# Nanobody design review: a Campylobacterales DUF4279 target

The target was a DUF4279 domain-containing protein from Campylobacterales.

Target sequence: MATMYVGFWLSSDKYNFDFSDLILDEKTNEYKISYIKKYKIGDINKRRGEVINRCNWSCCTAKKECVFTSDALKDLYEILKTNFGDIKKRISELNLTVNIYVAVDTTEKDDIYSIDFSKEMIKMCAELNADVCVDGI

Starting nanobody, numbered sequentially rather than by an antibody scheme: EVQLVESGGGLVQAGGSLRLSCAASGSTDEKRVSRWYRQAPGKQRELVASIKSNGITIYVDSVKGRFTISRDNAENTLYLQMNSLKPEDTAVYYCWDLLEDEPFFRYWGQGTQVTVSS

Predicted complex (target, then binder):
């Protein structure tokens, strides 16, 4: 089986922001989030030595073995569903760019996977005005 | 802002060779996936080659045996050696980089033109 994880990224070149009050850490989400990353406009990117010009708040689901991308996306759906109204409102008020990224790791030659999306996840992505990418890594 | 900078493109006759380079500013020892893409006029951008942190490489069939992707982690530079070039290899070539455990940090280069004359 392929190994999959899902990233959820919010960014702005105009505002600093935080979503930690609305998207809670891994303890509250029953260990579905593997990490949260935050960068503010003006921070130094230590790996590149450059000043960051976009605020970013991002989280990633824990890696899991899946055949269907809809199963990996369900973890993100459940994370976002809890406070979805307030998440959507803040995204809209700040005019944030929203990206959802499904990573499919097929390092082993015979990994089988299917790309599918639930109706519920499609609706959520549309309400967030999110760009969605599925990528074989 | 992180930048990827391609170089090594140009005009070459069919059957010739070019070596593309993609330098990232700064350095990292984190796991990553690096790729070359290309886009011919009026066509969709397509994958050319990919290399993972574990050294596994993948090539599109049309370049297999002719192109070689490699990465120098000490110099933080991605390479594409292109041999036996054909007119259909004419395109803008883009490098791409992803930190495997931090997918927000995926970056595109600005592109370098490769033109293969018959």

Every structure and every effect on binding described here was computed, and none was measured.

## 1. V33I

V33I, in CDR1, was predicted to leave binding about the same. Val33 only grazed target Ile137, whereas the longer isoleucine packed against it. That added hydrophobic contact brought no clear benefit, and the starting design remained the running best.

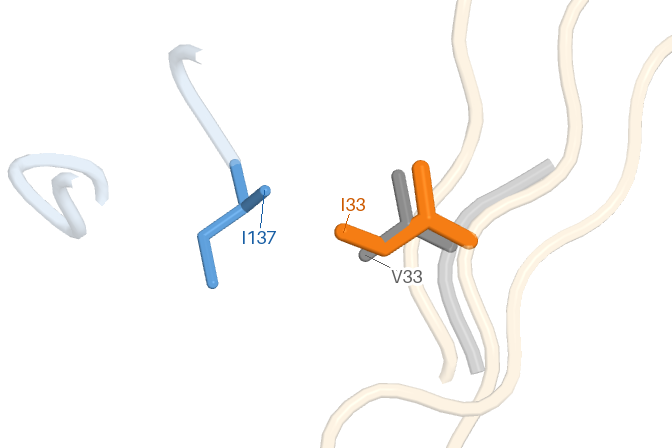
V33I beside target Ile137, with the old side chain gray, the new one orange and the target blue. These views use one predicted model apiece and draw its polar contacts as dashes; a bond that most other predictions lack is treated as absent in the text.

## 2. F105Y

The CDR3 edit F105Y diminished predicted binding and was dropped. Phe105 had rested against target Tyr39, and with tyrosine the binder could not be placed reliably. The added hydroxyl may have been hard to accommodate, since burying one takes both room and a hydrogen-bond partner.

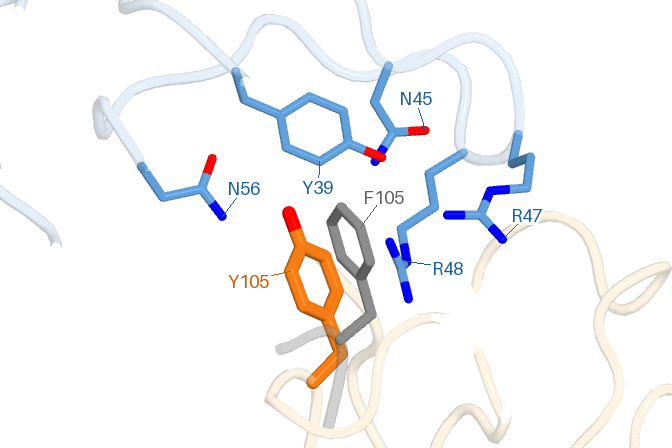
F105Y with target Tyr39, Asn45, Arg47, Arg48 and Asn56.

## 3. L98M

L98M, also in CDR3, was predicted to boost binding and joined the running best. Leu98 had brushed target Tyr101 and Ile137, while Met98 packed against Tyr101. Methionine's flexible, unbranched chain probably reached the aromatic ring more easily.

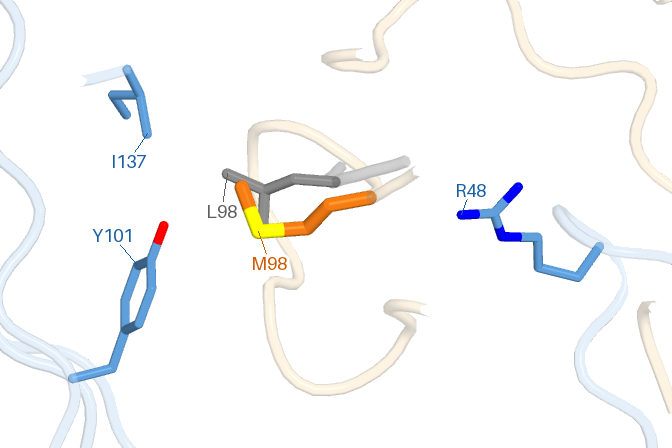
L98M with target Arg48, Tyr101 and Ile137.

## 4. R32K + R35V

Predicted binding diminished with the CDR1 pair R32K + R35V, so neither edit was kept. Arg32 had sat near the like charge of target Arg48, while Arg35 had formed a salt bridge with target Asp135 and a hydrogen bond to the Gly136 backbone. The variant had no dependable pose. Valine cannot make either bond, a plausible cause, although the edits were not separated.

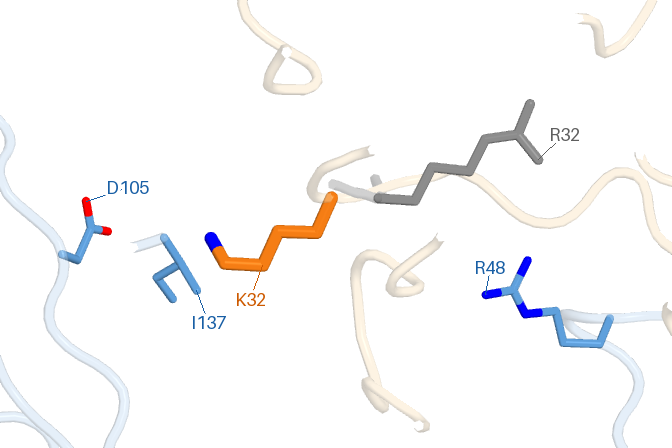
R32K laid onto the earlier design's pose, with target Arg48, Asp105 and Ile137.

## 5. F105D + Y107E

F105D + Y107E, in CDR3, was predicted to diminish binding and was discarded. Phe105 had packed against target Tyr39, Asn45 and Ile52, its backbone hydrogen-bonded to Arg48. Tyr107 had lain against target Arg48 and hydrogen-bonded to Glu50. The variant's placement was uncertain, but two acids would remove aromatic packing surface and might repel target Glu50.

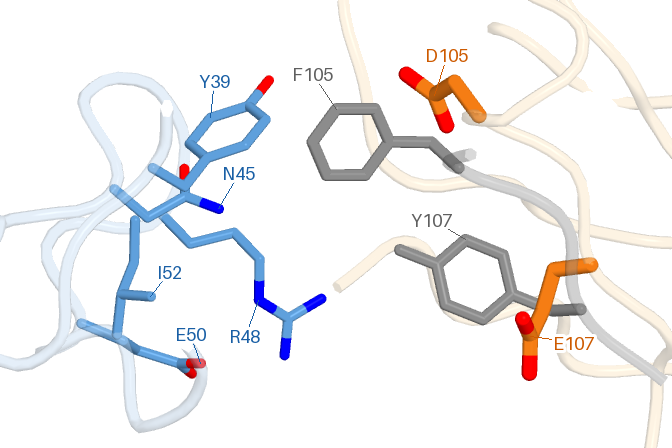
F105D + Y107E with target Tyr39, Asn45, Arg48, Glu50 and Ile52.

## 6. T28Q + V33I

Together, the CDR1 edits T28Q + V33I boosted predicted binding, and both were carried forward. Gln28, like the threonine before it, only skimmed target Arg47. Ile33 packed against target Ile137, where Val33 had no lasting contact in the running best. V33I alone had been neutral in trial 1, hinting at a role for Gln28, but that comparison predated Met98.

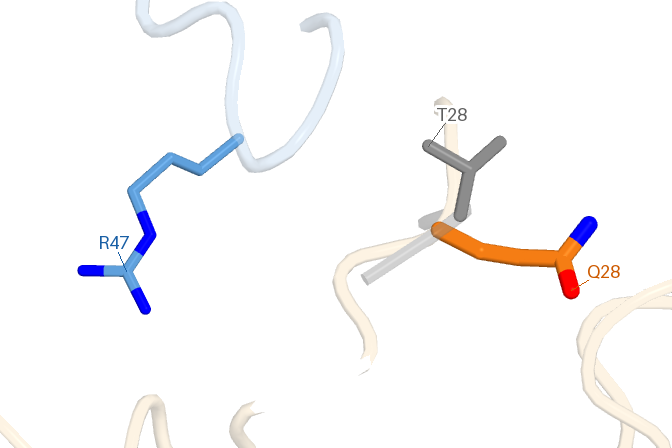
T28Q beside target Arg47.

## 7. R106W

R106W, in CDR3, made little difference to predicted binding and was not adopted. Arg106 had leaned on target Trp9, while tryptophan found no stable partner. Binder Pro103 also lost its packing with target Trp9, as did binder Phe104 with target Ser11 and Asn56. The contacts did not explain why these losses cost so little.

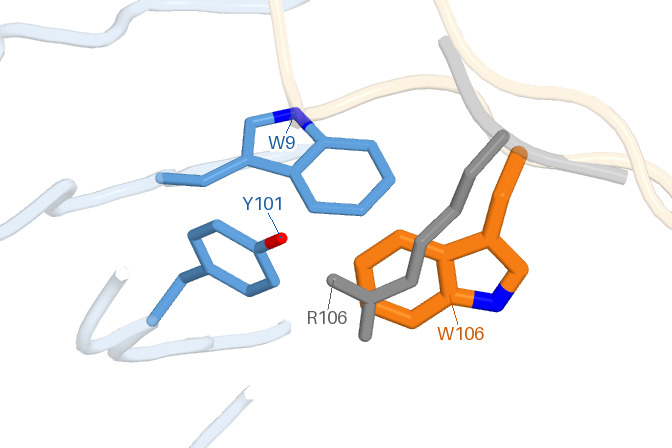
R106W with target Trp9 and Tyr101.

## 8. F104Q

A boost in binding was predicted for the CDR3 edit F104Q, which entered the running best. Phe104 had packed against target Trp9, Ser11 and Asn56. Glutamine kept the Trp9 contact and hydrogen-bonded to target Asn56 and Ser58, suggesting that an amide suited this partly polar strand surface better than a ring. Next door, binder Phe105 traded packing with target Asn45 for Arg48.

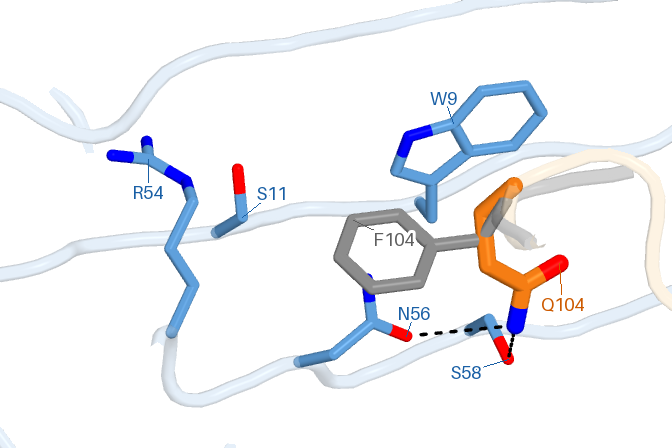
F104Q with target Trp9, Ser11, Arg54, Asn56 and Ser58.

## 9. R35H + F105S

R35H + F105S was predicted to diminish binding sharply and was rejected. No reliable pose emerged. Histidine, shorter and mostly neutral, probably could not replace Arg35 at target Asp135 and Gly136. Serine lacked the bulk with which Phe105 had covered target Tyr39, Arg48 and Ile52. Either loss could have dominated.

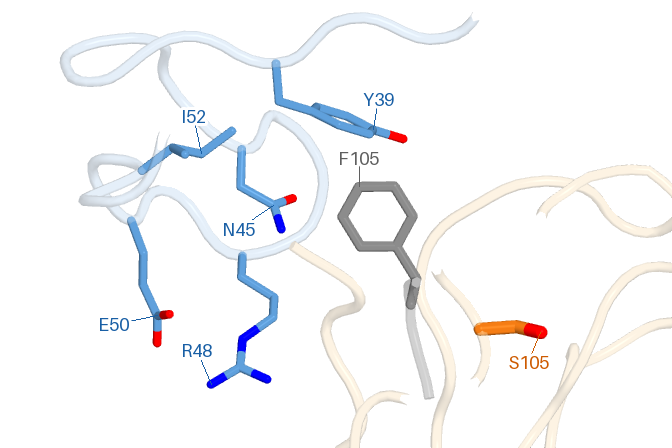
F105S with target Tyr39, Asn45, Arg48, Glu50 and Ile52.

## 10. P103L

The CDR3 edit P103L diminished predicted binding, leaving the running best unchanged. Leucine touched the same target residues as proline: Tyr5, Trp9 and Tyr101. Nearby, binder Glu102 lost its packing against target Tyr35, and binder Phe105 regained target Asn45. Proline's value may therefore have lain in shaping the loop as well as filling this aromatic patch.

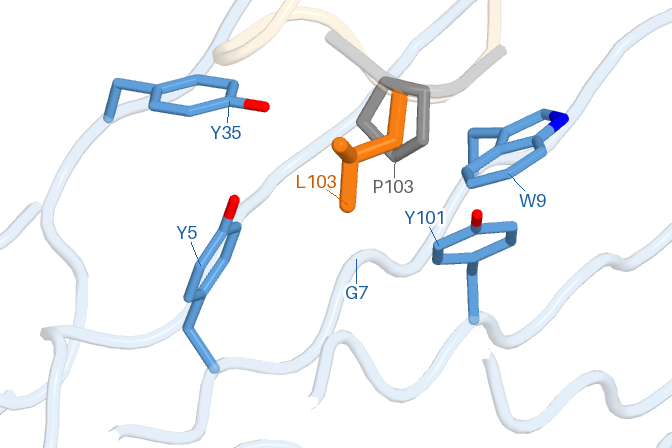
P103L with target Tyr5, Gly7, Trp9, Tyr35 and Tyr101.

## 11. Q28Y

With Q28Y, binding was predicted to diminish, so glutamine stayed. In the running best, Gln28 by now packed against target Arg48 and hydrogen-bonded to both its side chain and its backbone. Tyrosine merely grazed target Arg47, and CDR1's backbone bonds rearranged, with binder Ser27 switching from target Gly49 to Arg48. The ring apparently could not stand in for the amide's hydrogen bonds.

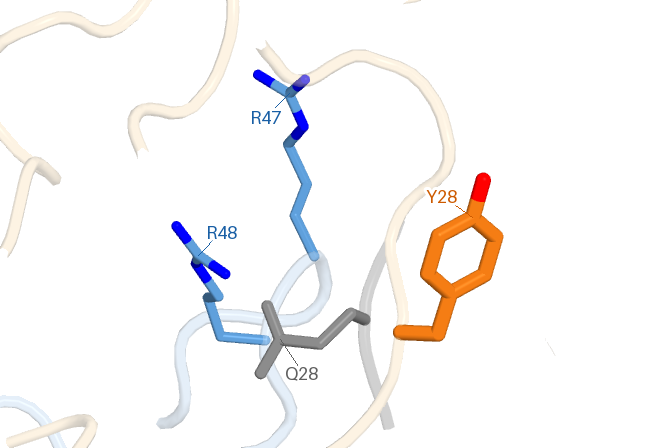
Q28Y with target Arg47 and Arg48.

## 12. S27W + F105S

S27W + F105S greatly diminished predicted binding and was set aside. Ser27 had shared a backbone hydrogen bond with target Gly49, and Phe105 had packed against target Tyr39, Arg48 and Ile52. The variant could not be positioned with confidence. A second large loss involving F105S cast suspicion on that edit, though tryptophan might also have crowded CDR1.

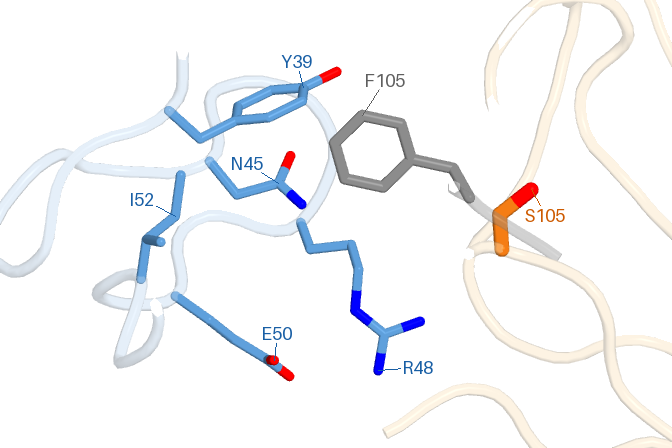
F105S among target Tyr39, Asn45, Arg48, Glu50 and Ile52.

## 13. R35Y + Y107D

R35Y + Y107D was predicted to diminish binding severely and went no further. Its pose was too uncertain to interpret. Tyrosine could not reproduce the salt bridge from Arg35 to target Asp135, and aspartate put a negative charge where Tyr107 had met target Arg48 and Glu50. Both edits may have contributed.

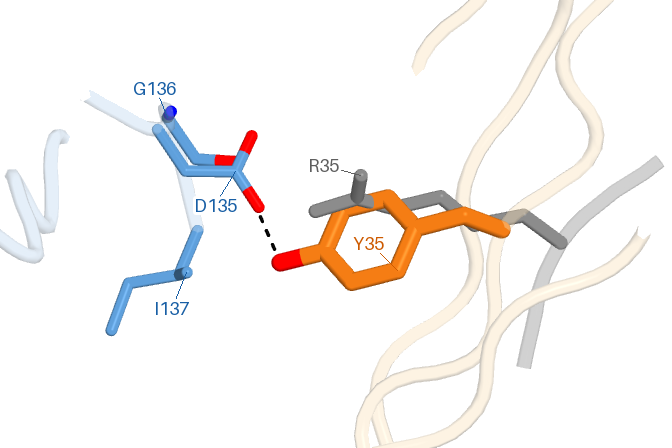
R35Y with target Asp135, Gly136 and Ile137.

## 14. D29N

D29N, in CDR1, diminished predicted binding and was not retained. Asp29 had held target Arg47 through a salt bridge, packing and a backbone hydrogen bond, whereas asparagine made no persistent contact. Binder Glu30 took over the salt bridge, but binder Gln28 lost its hydrogen bonds to target Arg48. Since asparagine is nearly the same size as aspartate, the charge probably helped align the two loops.

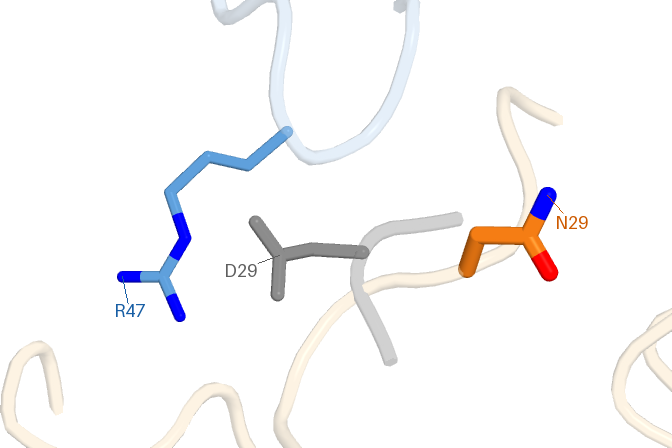
D29N beside target Arg47.

## 15. L99P + D101G

Binding was predicted to diminish steeply with the CDR3 pair L99P + D101G, and the running best stood. Leu99 had packed against target Arg47 and Arg48. Asp101 had made a salt bridge to target Arg47 and a backbone hydrogen bond to Tyr35. No trustworthy pose resulted. Besides removing side-chain contacts, a rigid proline and a flexible glycine may have reshaped the loop.

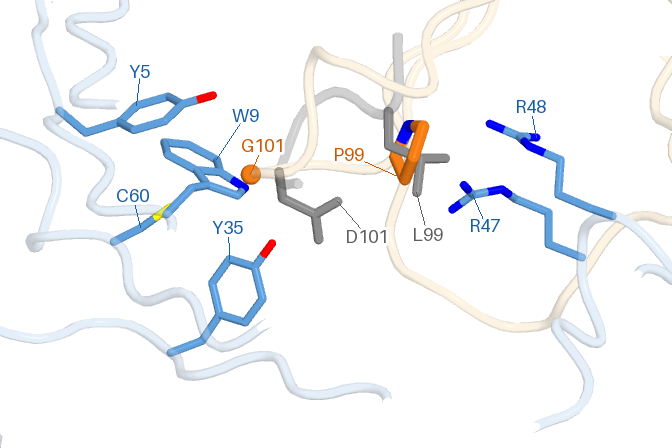
L99P + D101G with target Tyr5, Trp9, Tyr35, Arg47, Arg48 and Cys60.

## 16. S34M + R106Q

S34M + R106Q was predicted to boost binding and became the running best. Neither serine nor methionine at CDR1 position 34 consistently touched the target. Arg106 had packed against target Trp9, while glutamine only brushed Trp9 and Tyr101. The contacts did not account for the gain, and neither edit could be credited alone.

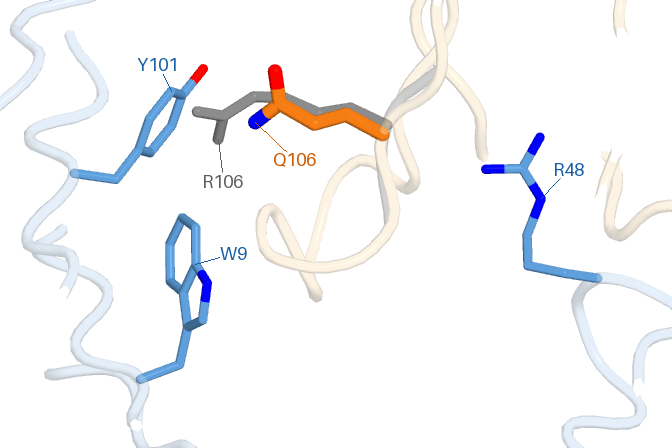
R106Q with target Trp9, Arg48 and Tyr101.

## 17. D29Q + K31Y

The CDR1 pair D29Q + K31Y diminished predicted binding and was dropped. Gln29 kept none of the contacts between Asp29 and target Arg47, while binder position 31 only skimmed that arginine before and after. As with D29N, binder Ser27 and Gln28 lost their hydrogen bonds to target Gly49 and Arg48. This again suggested a need for the acid, though K31Y was not tested alone.

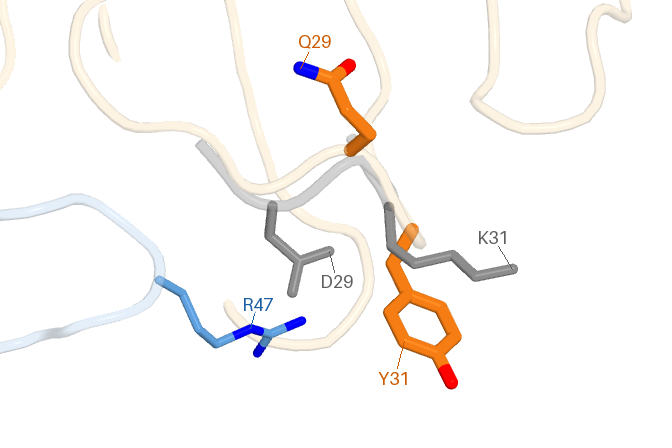
D29Q + K31Y beside target Arg47, with the old binder laid onto the new pose.

## 18. I33N + I56P

I33N + I56P was predicted to diminish binding, and neither edit was kept. Asn33 barely reached target Ile137, against which Ile33 had packed. In CDR2, Pro56 packed against target Thr107, where Ile56 had lightly touched Thr107 and Glu108. Binder Pro103 also lost its packing with target Tyr5. Lost hydrophobic contact at position 33, backbone strain from proline, or both could have been responsible.

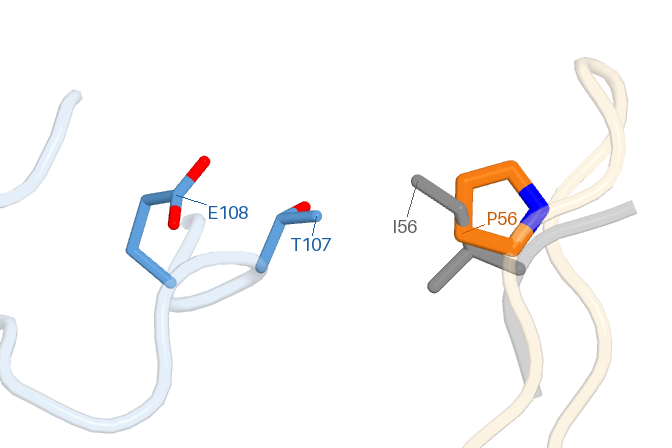
I56P with target Thr107 and Glu108.

## The overall best design

The best design came from trial 16 and carried T28Q + V33I + S34M + L98M + F104Q + R106Q. Together these edits were predicted to boost binding greatly over the start, with moderate confidence in the modelled interface.

Final sequence: EVQLVESGGGLVQAGGSLRLSCAASGSQDEKRIMRWYRQAPGKQRELVASIKSNGITIYVDSVKGRFTISRDNAENTLYLQMNSLKPEDTAVYYCWDMLEDEPQFQYWGQGTQVTVSS

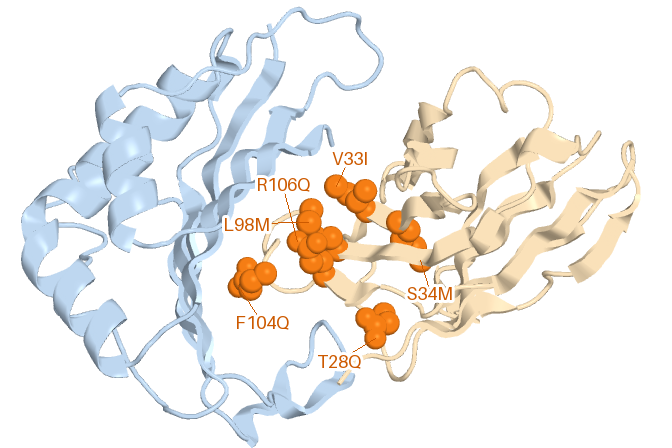
The final complex, with the target pale blue, the binder pale orange and side chains that differ from the start as orange spheres.

## What this target wants from a binder

The predictions favored a binder that surrounded the target's Arg47–Arg48 loop. Binder Asp29, Asp97, Asp101 and Glu102 supplied negative charge, Gln28 supplied hydrogen bonds, and Leu99, Phe105 and Tyr107 supplied packing.

On the target's aromatic strand surface of Tyr5, Trp9 and Tyr101, they favored a flexible methionine at binder position 98 and proline at 103, with glutamine at 104 reaching the polar residues alongside. Binder Arg35 and Lys52 paired with target Asp135 and Asp105, respectively, and hydrophobic Ile33 met target Ile137. Binder Lys52, Asp97 and Glu102 were never varied, so their roles rested on modelled contacts alone.

The predictions argued against neutralizing Asp29, placing tyrosine at 28 or 105, or placing leucine at 103. Paired edits that removed Arg35, Phe105 or Tyr107, or put proline and glycine into CDR3, also fared poorly, though individual blame remained uncertain.